The surface that the nanobody covered on its target, a DinB family protein from a Leptospiraceae bacterium, was made of helices and the loops beside them. It mixed exposed prolines, which offer small nonpolar surfaces, with polar and acidic side chains.

Target sequence: MINVILLGHGRLTEYGAKLIADLSEEQMIAEPAPNMNHPAWVFSHLNAYLPIFQQLMKGEAFDDPKDHPFGMQSSPQSDRSIYPSKSEILETYTEGNKAAAELLKSLGVEALQKPVQLERWKTTMPDSGSALGYLMLAHHGTHLGQISAWRRALGLPSV

Starting nanobody sequence: QVQLQESGGGLVQAGGSLRLSCAGSGRGISIVYAAWFRQAPGKEREFVSSIWFKSGATVYRDSVKGRFTIARDNAANAVYLQMNSLKPEDTAVYYCAARVRPTYYYYWGQGTQVTVSS

In silico complex, binder last:
């Protein structure tokens, strides 16, 4: 159901923006505990999927996210220089997710009925609706939950 | 409407250099993020390098680090890939991709062929 995805994704996007809105540039890579995902990585990782949303909606081929520098095989790094500025991360996150939602609205339910072109996903997420539902809601929300916990570890207030 | 055009490809001997260019066209657009990808015959397209136009932050595929340099020109709405110490395994069609204001859609160029002979 397209409106279920649009509602959940929209609320997650608003929440995600609030999670980093009060952070300094230095806090974006802060490591309050070993092996904890920091906001620069988490949001760069989430932003790596934005082109994939558009390609899924159109039934197009896309680059496997396992091979992306901030993809599923990447890990948080202490080197600030590989990450964009906070303003670049936040602009890409808010505007890129807004663009994905607008494209889904304009294409309608057909955008959820495309075959997925990535072979290794065909058994678990064979159509764009299953892949988009997972990525825009479950994967997205899981990573935002990591940042909610990260804020708590730093002693920051909830949003 | 946004169009990306690659240029600078060609045939070069191993150990040589090439400089690829990608220019964005369209009124009122500005590139926020650009990347180079490549695809060899019979292989999956793979990431090569990327750059964020505001900060200049860059990422490189491990196999090209130290040999390739990505650069941007904000005023020209262009991104470049300087490829040094080229190897036959760098042979591929190279594509540029970019996210641009104000749409924030992700666009692809048509590709330019790079052939490295031994």
């Amino acid at each position: 159901m397209i409106n279920v995805i649009l509602l959940g994704h929209g609320r997650l996007t608003e929440y995600g923006a609030k999670l980093i809105a009060d952070l300094s540039e230095e806090q974006m890579i802060a490591e309050p505990a070993p092996n904890m995902n920091h906001p620069a990585w988490v949001f760069s990782h989430l932003n790596a999927y934005l082109p994939i949303f558009q390609q899924l909606m159109k039934g197009e081929a896309f680059d496997d996210p396992k091979d992306h520098p901030f993809g599923m095989q990447s890990s948080p790094q202490s080197d600030r220089s590989i990450y964009p500025s906070k303003s670049e991360i936040l602009e890409t996150y808010t505007e890129g997710n807004k663009a994905a939602a607008e494209l889904l609205k304009s294409l309608g339910v057909e955008a959820l009925q495309k075959p997925v072109q990535l072979e290794r996903w065909k058994t678990t997420m064979p159509d764009s609706g299953s892949a988009l539902g997972y990525l825009m809601l479950a994967h997205h929300g899981t990573h935002l939950g990591q940042i909610s916990a990260w804020r708590r570890a730093l002693g920051l207030p909830s949003v | 409407q946004v169009q990306l055009q690659e240029s600078g490809g060609g045939l070069v001997q191993a150990g040589g250099s090439l400089r690829l260019s990608c220019a964005g066209s369209g009124r009122g657009i500005s590139i926020v993020y650009a990347a180079w990808f490549r695809q060899a015959p019979g292989k999956e397209r793979e990431f090569v390098s990327s750059i964020w136009f505001k900060s200049g932050a860059t990422v490189y595929r491990d196999s090209v680090k130290g040999r390739f340099t990505i650069a941007r020109d904000n005023a020209a709405n262009a991104v470049y890939l300087q490829m040094n110490s080229l190897k036959p395994e760098d042979t591929a069609v190279y594509y540029c991709a970019a996210r641009v204001r104000p749409t924030y859609y992700y666009y692809w160029g048509q590709g330019t062929q790079v052939t490295v002979s031994s």

Residues are numbered sequentially along each chain, not by an antibody scheme. All structures and binding effects here were computed rather than measured, and may be mistaken.

At the start, the binder's CDR2 loop lay against the target's Pro84 and Glu88, while CDR3 reached the helical residues Pro51, Gln54, Glu91 and Glu95. In the binder's framework, Arg45 formed a salt bridge with the target's Asp63, and Phe47 rested on its Pro69. Each round mutated the incumbent, the best design so far, and was judged against it.

## Round 1: positions 52 and 53

With tryptophan 52 to leucine and phenylalanine 53 to glycine, both in CDR2, the binder was predicted to grip the target less tightly. Trp52 had lain against the target's Pro84 and Glu88, while Phe53 only grazed Glu88. The variant could not be placed reliably on the target. Losing a broad aromatic surface may have mattered, but the effects of the paired mutations could not be separated.

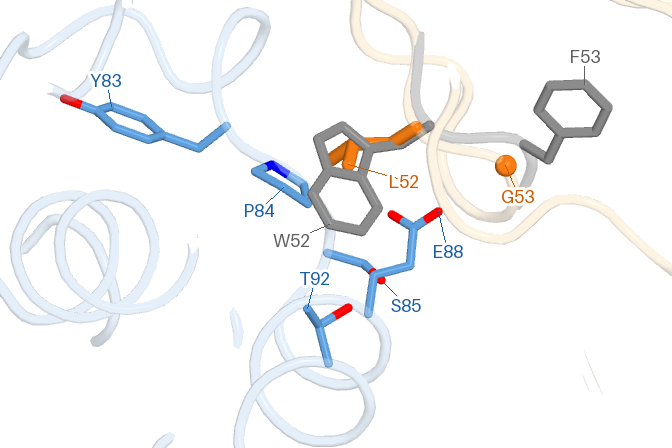
Tryptophan 52 to leucine and phenylalanine 53 to glycine, laid onto the incumbent's pose near the target's Pro84 and Glu88, with old side chains gray, new ones orange and target residues blue. Only one of the repeated predictions is pictured each time, with dashes for its possible hydrogen bonds; the description keeps to bonds found in a majority of the models.

## Round 2: position 104

For tyrosine 104 to arginine, in CDR3, the model expected binding to fall sharply. The tyrosine had hydrogen-bonded to the target's Glu91 and leaned on Glu91 and Glu95. A positive charge might seem a natural partner for these acids, yet no dependable pose emerged. The ring's fit along the helix probably mattered more than charge pairing.

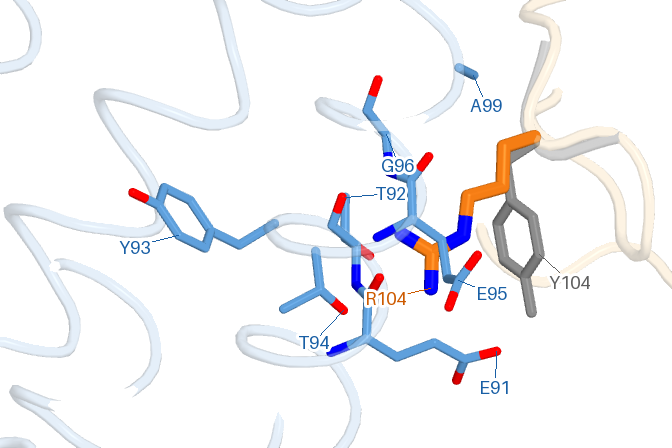
Tyrosine 104 to arginine, laid onto the incumbent's pose beside the target's Glu91, Thr92 and Glu95.

## Round 3: position 52

Predicted affinity following tryptophan 52 to lysine turned out much lower. The indole's contact with the target's Pro84 and Glu88 gave way to an uncertain pose. Because this mutation came alone, it implicated Trp52 directly: a thin, charged chain presumably could not replace a flat ring against proline, even with a glutamate nearby.

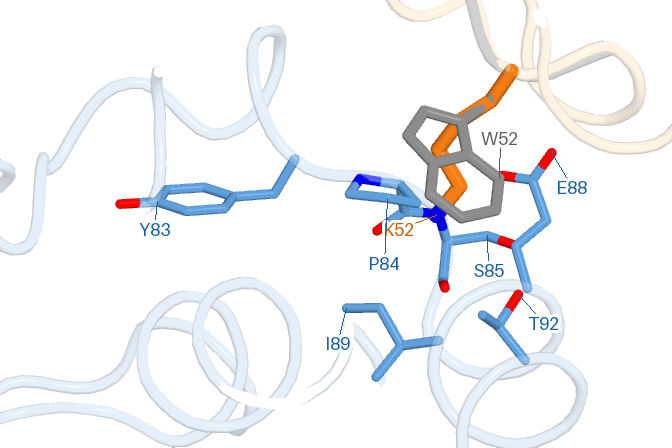
Tryptophan 52 to lysine, laid onto the incumbent's pose near the target's Pro84, Glu88 and Thr92.

## Round 4: position 55

The serine 55 to alanine form of the binder was modelled as gripping far less tightly. This CDR2 serine had hydrogen-bonded to the target's Glu88 through both backbone and side chain, and the alanine variant found no convincing placement. Alanine is serine without its hydroxyl, which suggested that this small donor helped anchor the loop.

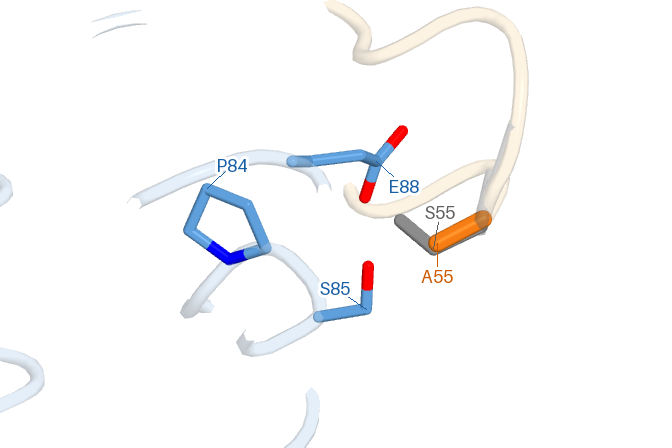
Serine 55 to alanine, laid onto the incumbent's pose by the target's Pro84, Ser85 and Glu88.

## Round 5: position 105

For tyrosine 105 to histidine, in CDR3, binding was expected to fall. The tyrosine had rested against the target's Gln54, whereas the histidine variant had no trustworthy pose. Histidine is smaller and more polar, but the contacts did not reveal whether either property was responsible.

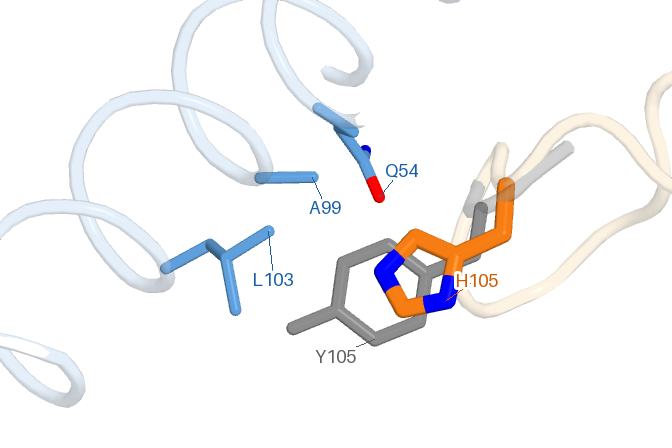
Tyrosine 105 to histidine, with the target's Gln54, Ala99 and Leu103.

## Round 6: positions 33 and 55

After tyrosine 33 to leucine and serine 55 to aspartate, computed affinity came out much lower. Tyr33, in CDR1, had only brushed the target's His68, while Ser55 had bonded to Glu88. The variant's position was left unresolved. Aspartate would put a negative charge beside that glutamate in place of a donor, a plausible cause, although the leucine may have contributed.

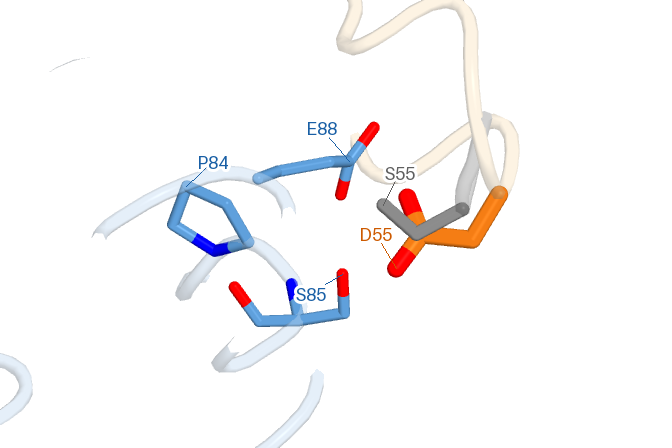
Serine 55 to aspartate, laid onto the incumbent's pose near the target's Pro84, Ser85 and Glu88.

## Round 7: position 54

The lysine 54 to leucine form of the binder was predicted to grip more tightly. In CDR2, leucine gave up the lysine's hydrogen bond to the target's Ser87 but kept both the backbone hydrogen bond and the packing with Glu88. Elsewhere, the binder's framework Trp108 gained contact with the target's Pro51 and Gln55.

The lysine had made no salt bridge, so its charge may have offered little, while leucine could cover the nonpolar stem of the glutamate. This variant became the incumbent.

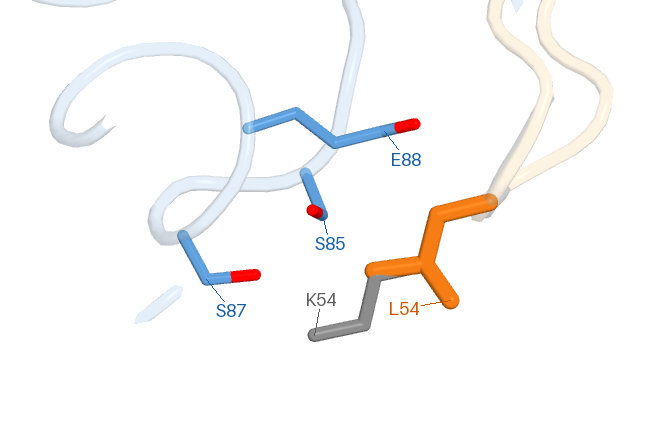
Lysine 54 to leucine, beside the target's Ser85, Ser87 and Glu88.

## Round 8: position 52

For tryptophan 52 to valine, the model expected a steep fall in binding. In the new incumbent, Trp52 spanned the target's Pro84, Glu88 and Thr92; with valine, no reliable arrangement was found. Valine is nonpolar but short, so hydrophobicity without reach seemed insufficient.

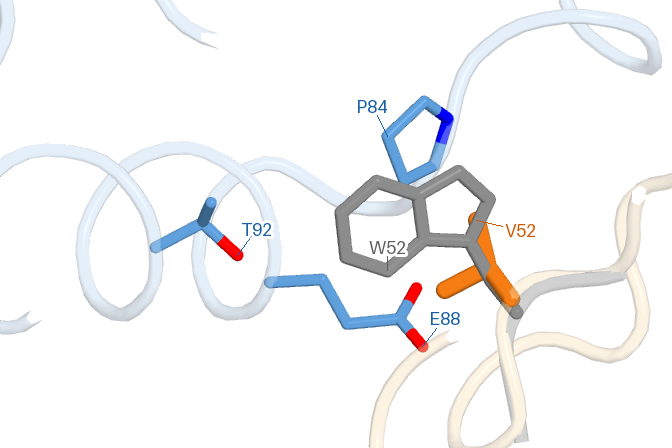
Tryptophan 52 to valine, laid onto the incumbent's pose by the target's Pro84, Glu88 and Thr92.

## Round 9: positions 57 and 106

Predicted affinity following alanine 57 to histidine and tyrosine 106 to valine was far lower. Ala57, in CDR2, had skimmed the target from Ser81 to Pro84. Tyr106, in CDR3, had lain on the target's Pro51 and made a backbone hydrogen bond with its Gln54.

The binder now sat differently, with His57 against Pro51 and Val106 just reaching the target's Pro69. Added bulk at 57 or the missing ring at 106 could each have dislodged it.

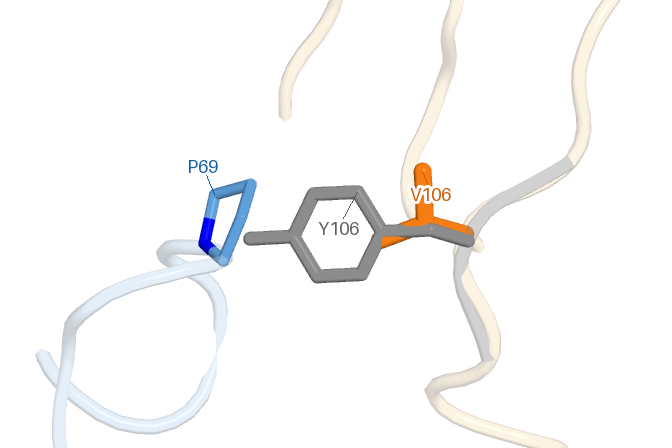
Tyrosine 106 to valine near the target's Pro69, with the old binder laid onto the new pose.

## Round 10: position 106

The tyrosine 106 to tryptophan form of the binder was computed to grip much less tightly. The tyrosine's contacts with the target's Pro51 and Gln54 were replaced by an ill-defined pose. Aromatic character alone was evidently not enough, and the site may have suited tyrosine's particular size and shape.

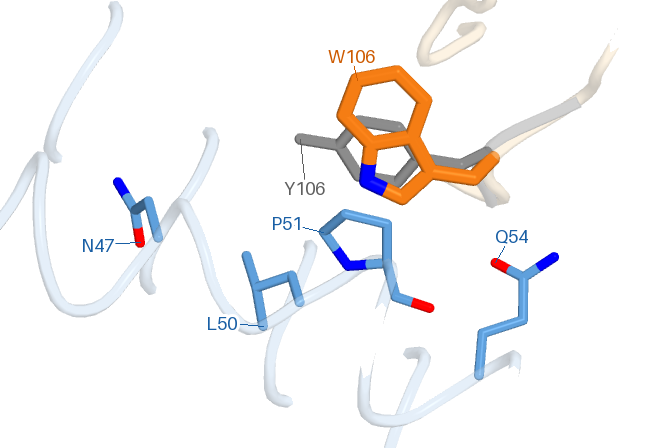
Tyrosine 106 to tryptophan, laid onto the incumbent's pose near the target's Leu50, Pro51 and Gln54.

## Round 11: positions 99 and 105

For arginine 99 to methionine with tyrosine 105 to alanine, both in CDR3, the model expected binding to rise greatly. Arg99 had pressed against the target's Leu50 and Thr92, whereas Met99 settled on its Pro51. Tyr105 had contacted the target's Gln54 and Ala99, whereas Ala105 only grazed Pro51 and Gln54.

The wider interface adjusted too. The binder's Thr103 gained a backbone hydrogen bond with the target's Gln54, and its Ser55 and Ala57 met the target's Pro84 and Tyr83, respectively. The binder's Glu44 no longer sat near the target's like-charged Asp67. In exchange, the binder's Phe37 lost contact with Asp63, and its Tyr104 lost the hydrogen bond to Glu91.

Methionine plausibly suited this nonpolar spot better than a charged arginine, and alanine may have let CDR3 reseat in a way histidine had not. Neither mutation could be credited alone, and both were carried into the new incumbent.

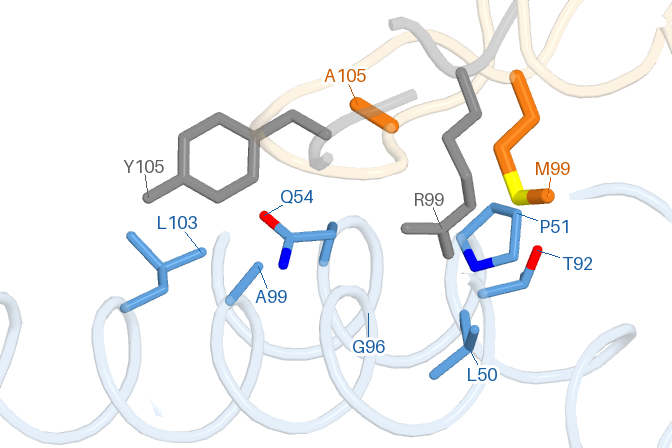
Arginine 99 to methionine and tyrosine 105 to alanine, with the target's Leu50, Pro51, Gln54, Thr92 and Ala99.

## Round 12: positions 55 and 105

Following serine 55 to glycine and alanine 105 to glycine, modelled affinity turned out much lower. Gly55 kept the backbone hydrogen bond with the target's Glu88 but lost the side-chain bond and the contact with Pro84 and Ser85. Gly105 brushed only the target's Gln54, no longer Pro51. The binder's Ala57 also left Tyr83, and its Glu44 again approached Asp67.

The missing hydroxyl fitted the earlier results at position 55, though the glycines may also have loosened both loops.

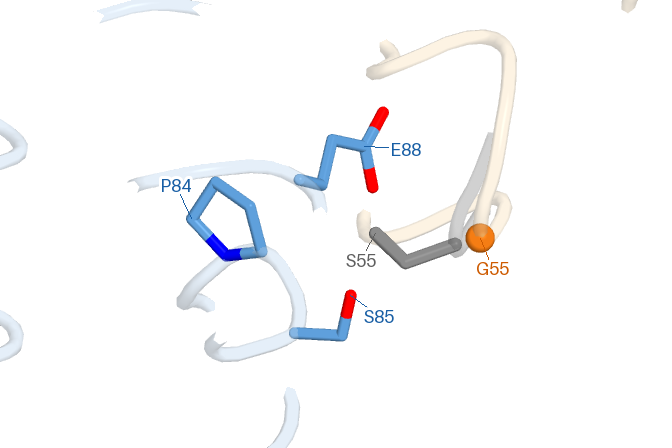
Serine 55 to glycine, beside the target's Pro84, Ser85 and Glu88.

## Round 13: position 101

The arginine 101 to tyrosine form of the binder was predicted to grip less tightly. This CDR3 arginine had formed a salt bridge with the target's Glu91, and tyrosine made no lasting contact in its place. Here a positive charge had a direct partner, and losing that pairing probably explained the decline.

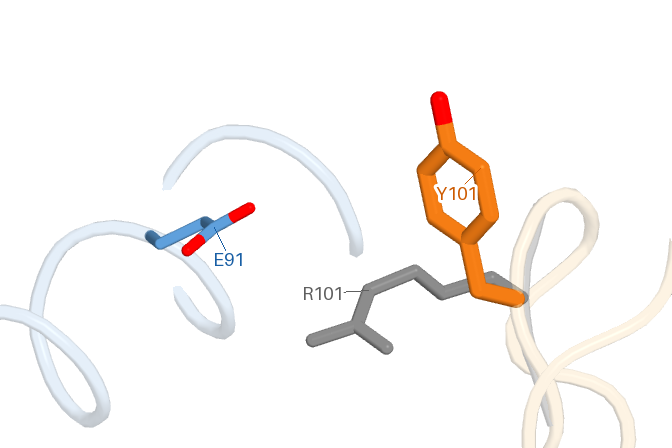
Arginine 101 to tyrosine, with the target's Glu91.

## Round 14: position 52

For tryptophan 52 to methionine, binding was expected to drop substantially. The binder shifted to another pose, in which methionine held no steady contact where tryptophan had covered the target's Pro84, Glu88 and Thr92. Even a long nonpolar chain apparently could not stand in for the rigid indole.

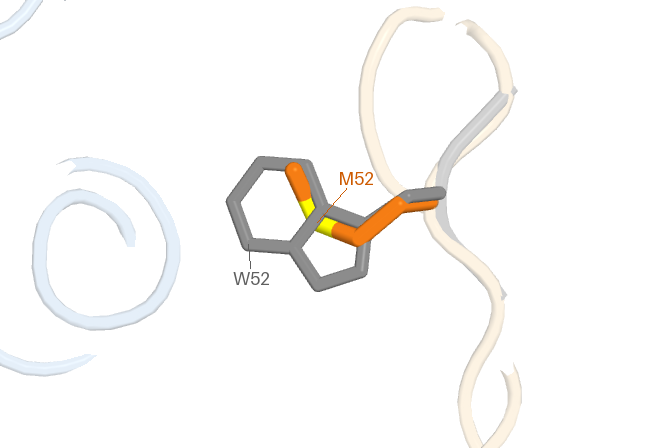
Tryptophan 52 to methionine, with the old binder laid onto the new pose and no target residue near enough to draw.

## Round 15: positions 99 and 103

Predicted affinity following methionine 99 to leucine and threonine 103 to serine came out lower. Both CDR3 positions kept their contacts, Leu99 with the target's Pro51 and Ser103 through a backbone hydrogen bond with its Gln54. The binder's Tyr104 even gained hydrogen bonds with Gln54 and Glu91.

However, the binder's Ala57 and Val59 lost contact with the target's Tyr83 and Phe70, respectively, and its Glu44 moved near Asp67. A subtle shift may have cost more in packing and repulsion than the added bonds repaid, with neither mutation identifiable as the cause.

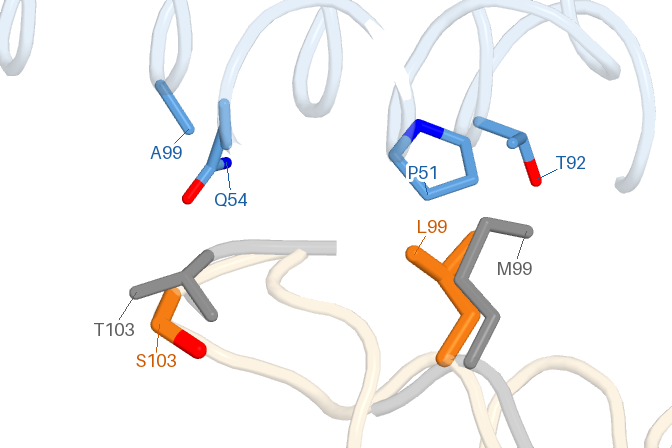
Methionine 99 to leucine and threonine 103 to serine, near the target's Pro51, Gln54, Thr92 and Ala99.

## The resulting design

The best design overall came from round 11 and carried lysine 54 to leucine, arginine 99 to methionine and tyrosine 105 to alanine. It was predicted to bind far better than the starting nanobody, with a confidently modelled interface.

Final nanobody sequence: QVQLQESGGGLVQAGGSLRLSCAGSGRGISIVYAAWFRQAPGKEREFVSSIWFLSGATVYRDSVKGRFTIARDNAANAVYLQMNSLKPEDTAVYYCAAMVRPTYAYYWGQGTQVTVSS

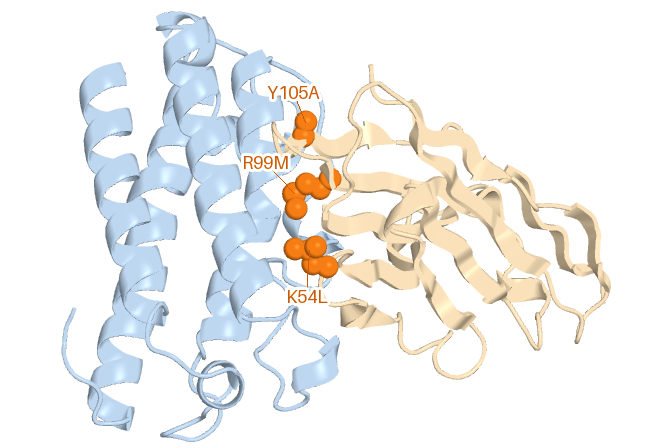
The whole final complex, with the target pale blue, the binder pale orange and side chains that differ from the start as orange spheres.

## What the predictions favored

In the binder's CDR2, the predictions favored the broad ring of Trp52 across the target's Pro84, Glu88 and Thr92, with nonpolar Leu54 and the small hydroxyl donor Ser55 against Glu88. In CDR3, they favored positive Arg101 opposite the target's Glu91, Tyr104 along the helix at Thr92, Glu95 and Gly96, and Tyr106 on Pro51. Flexible, nonpolar Met99 and small Ala105 were favored as a pair. The framework contacts of Arg45 with the target's Asp63 and Phe47 with its Pro69 persisted but were never tested.

The changes to avoid were replacing the rings at binder positions 52, 104 and 106, removing the hydroxyl at 55 or the charge at 101, and probably bringing acids close to the target's Asp67 or Glu88. Despite the acidic surface, adding positive charge at 52 or 104 was predicted to hurt, and well-fitted packing appeared to matter more than extra hydrogen bonds.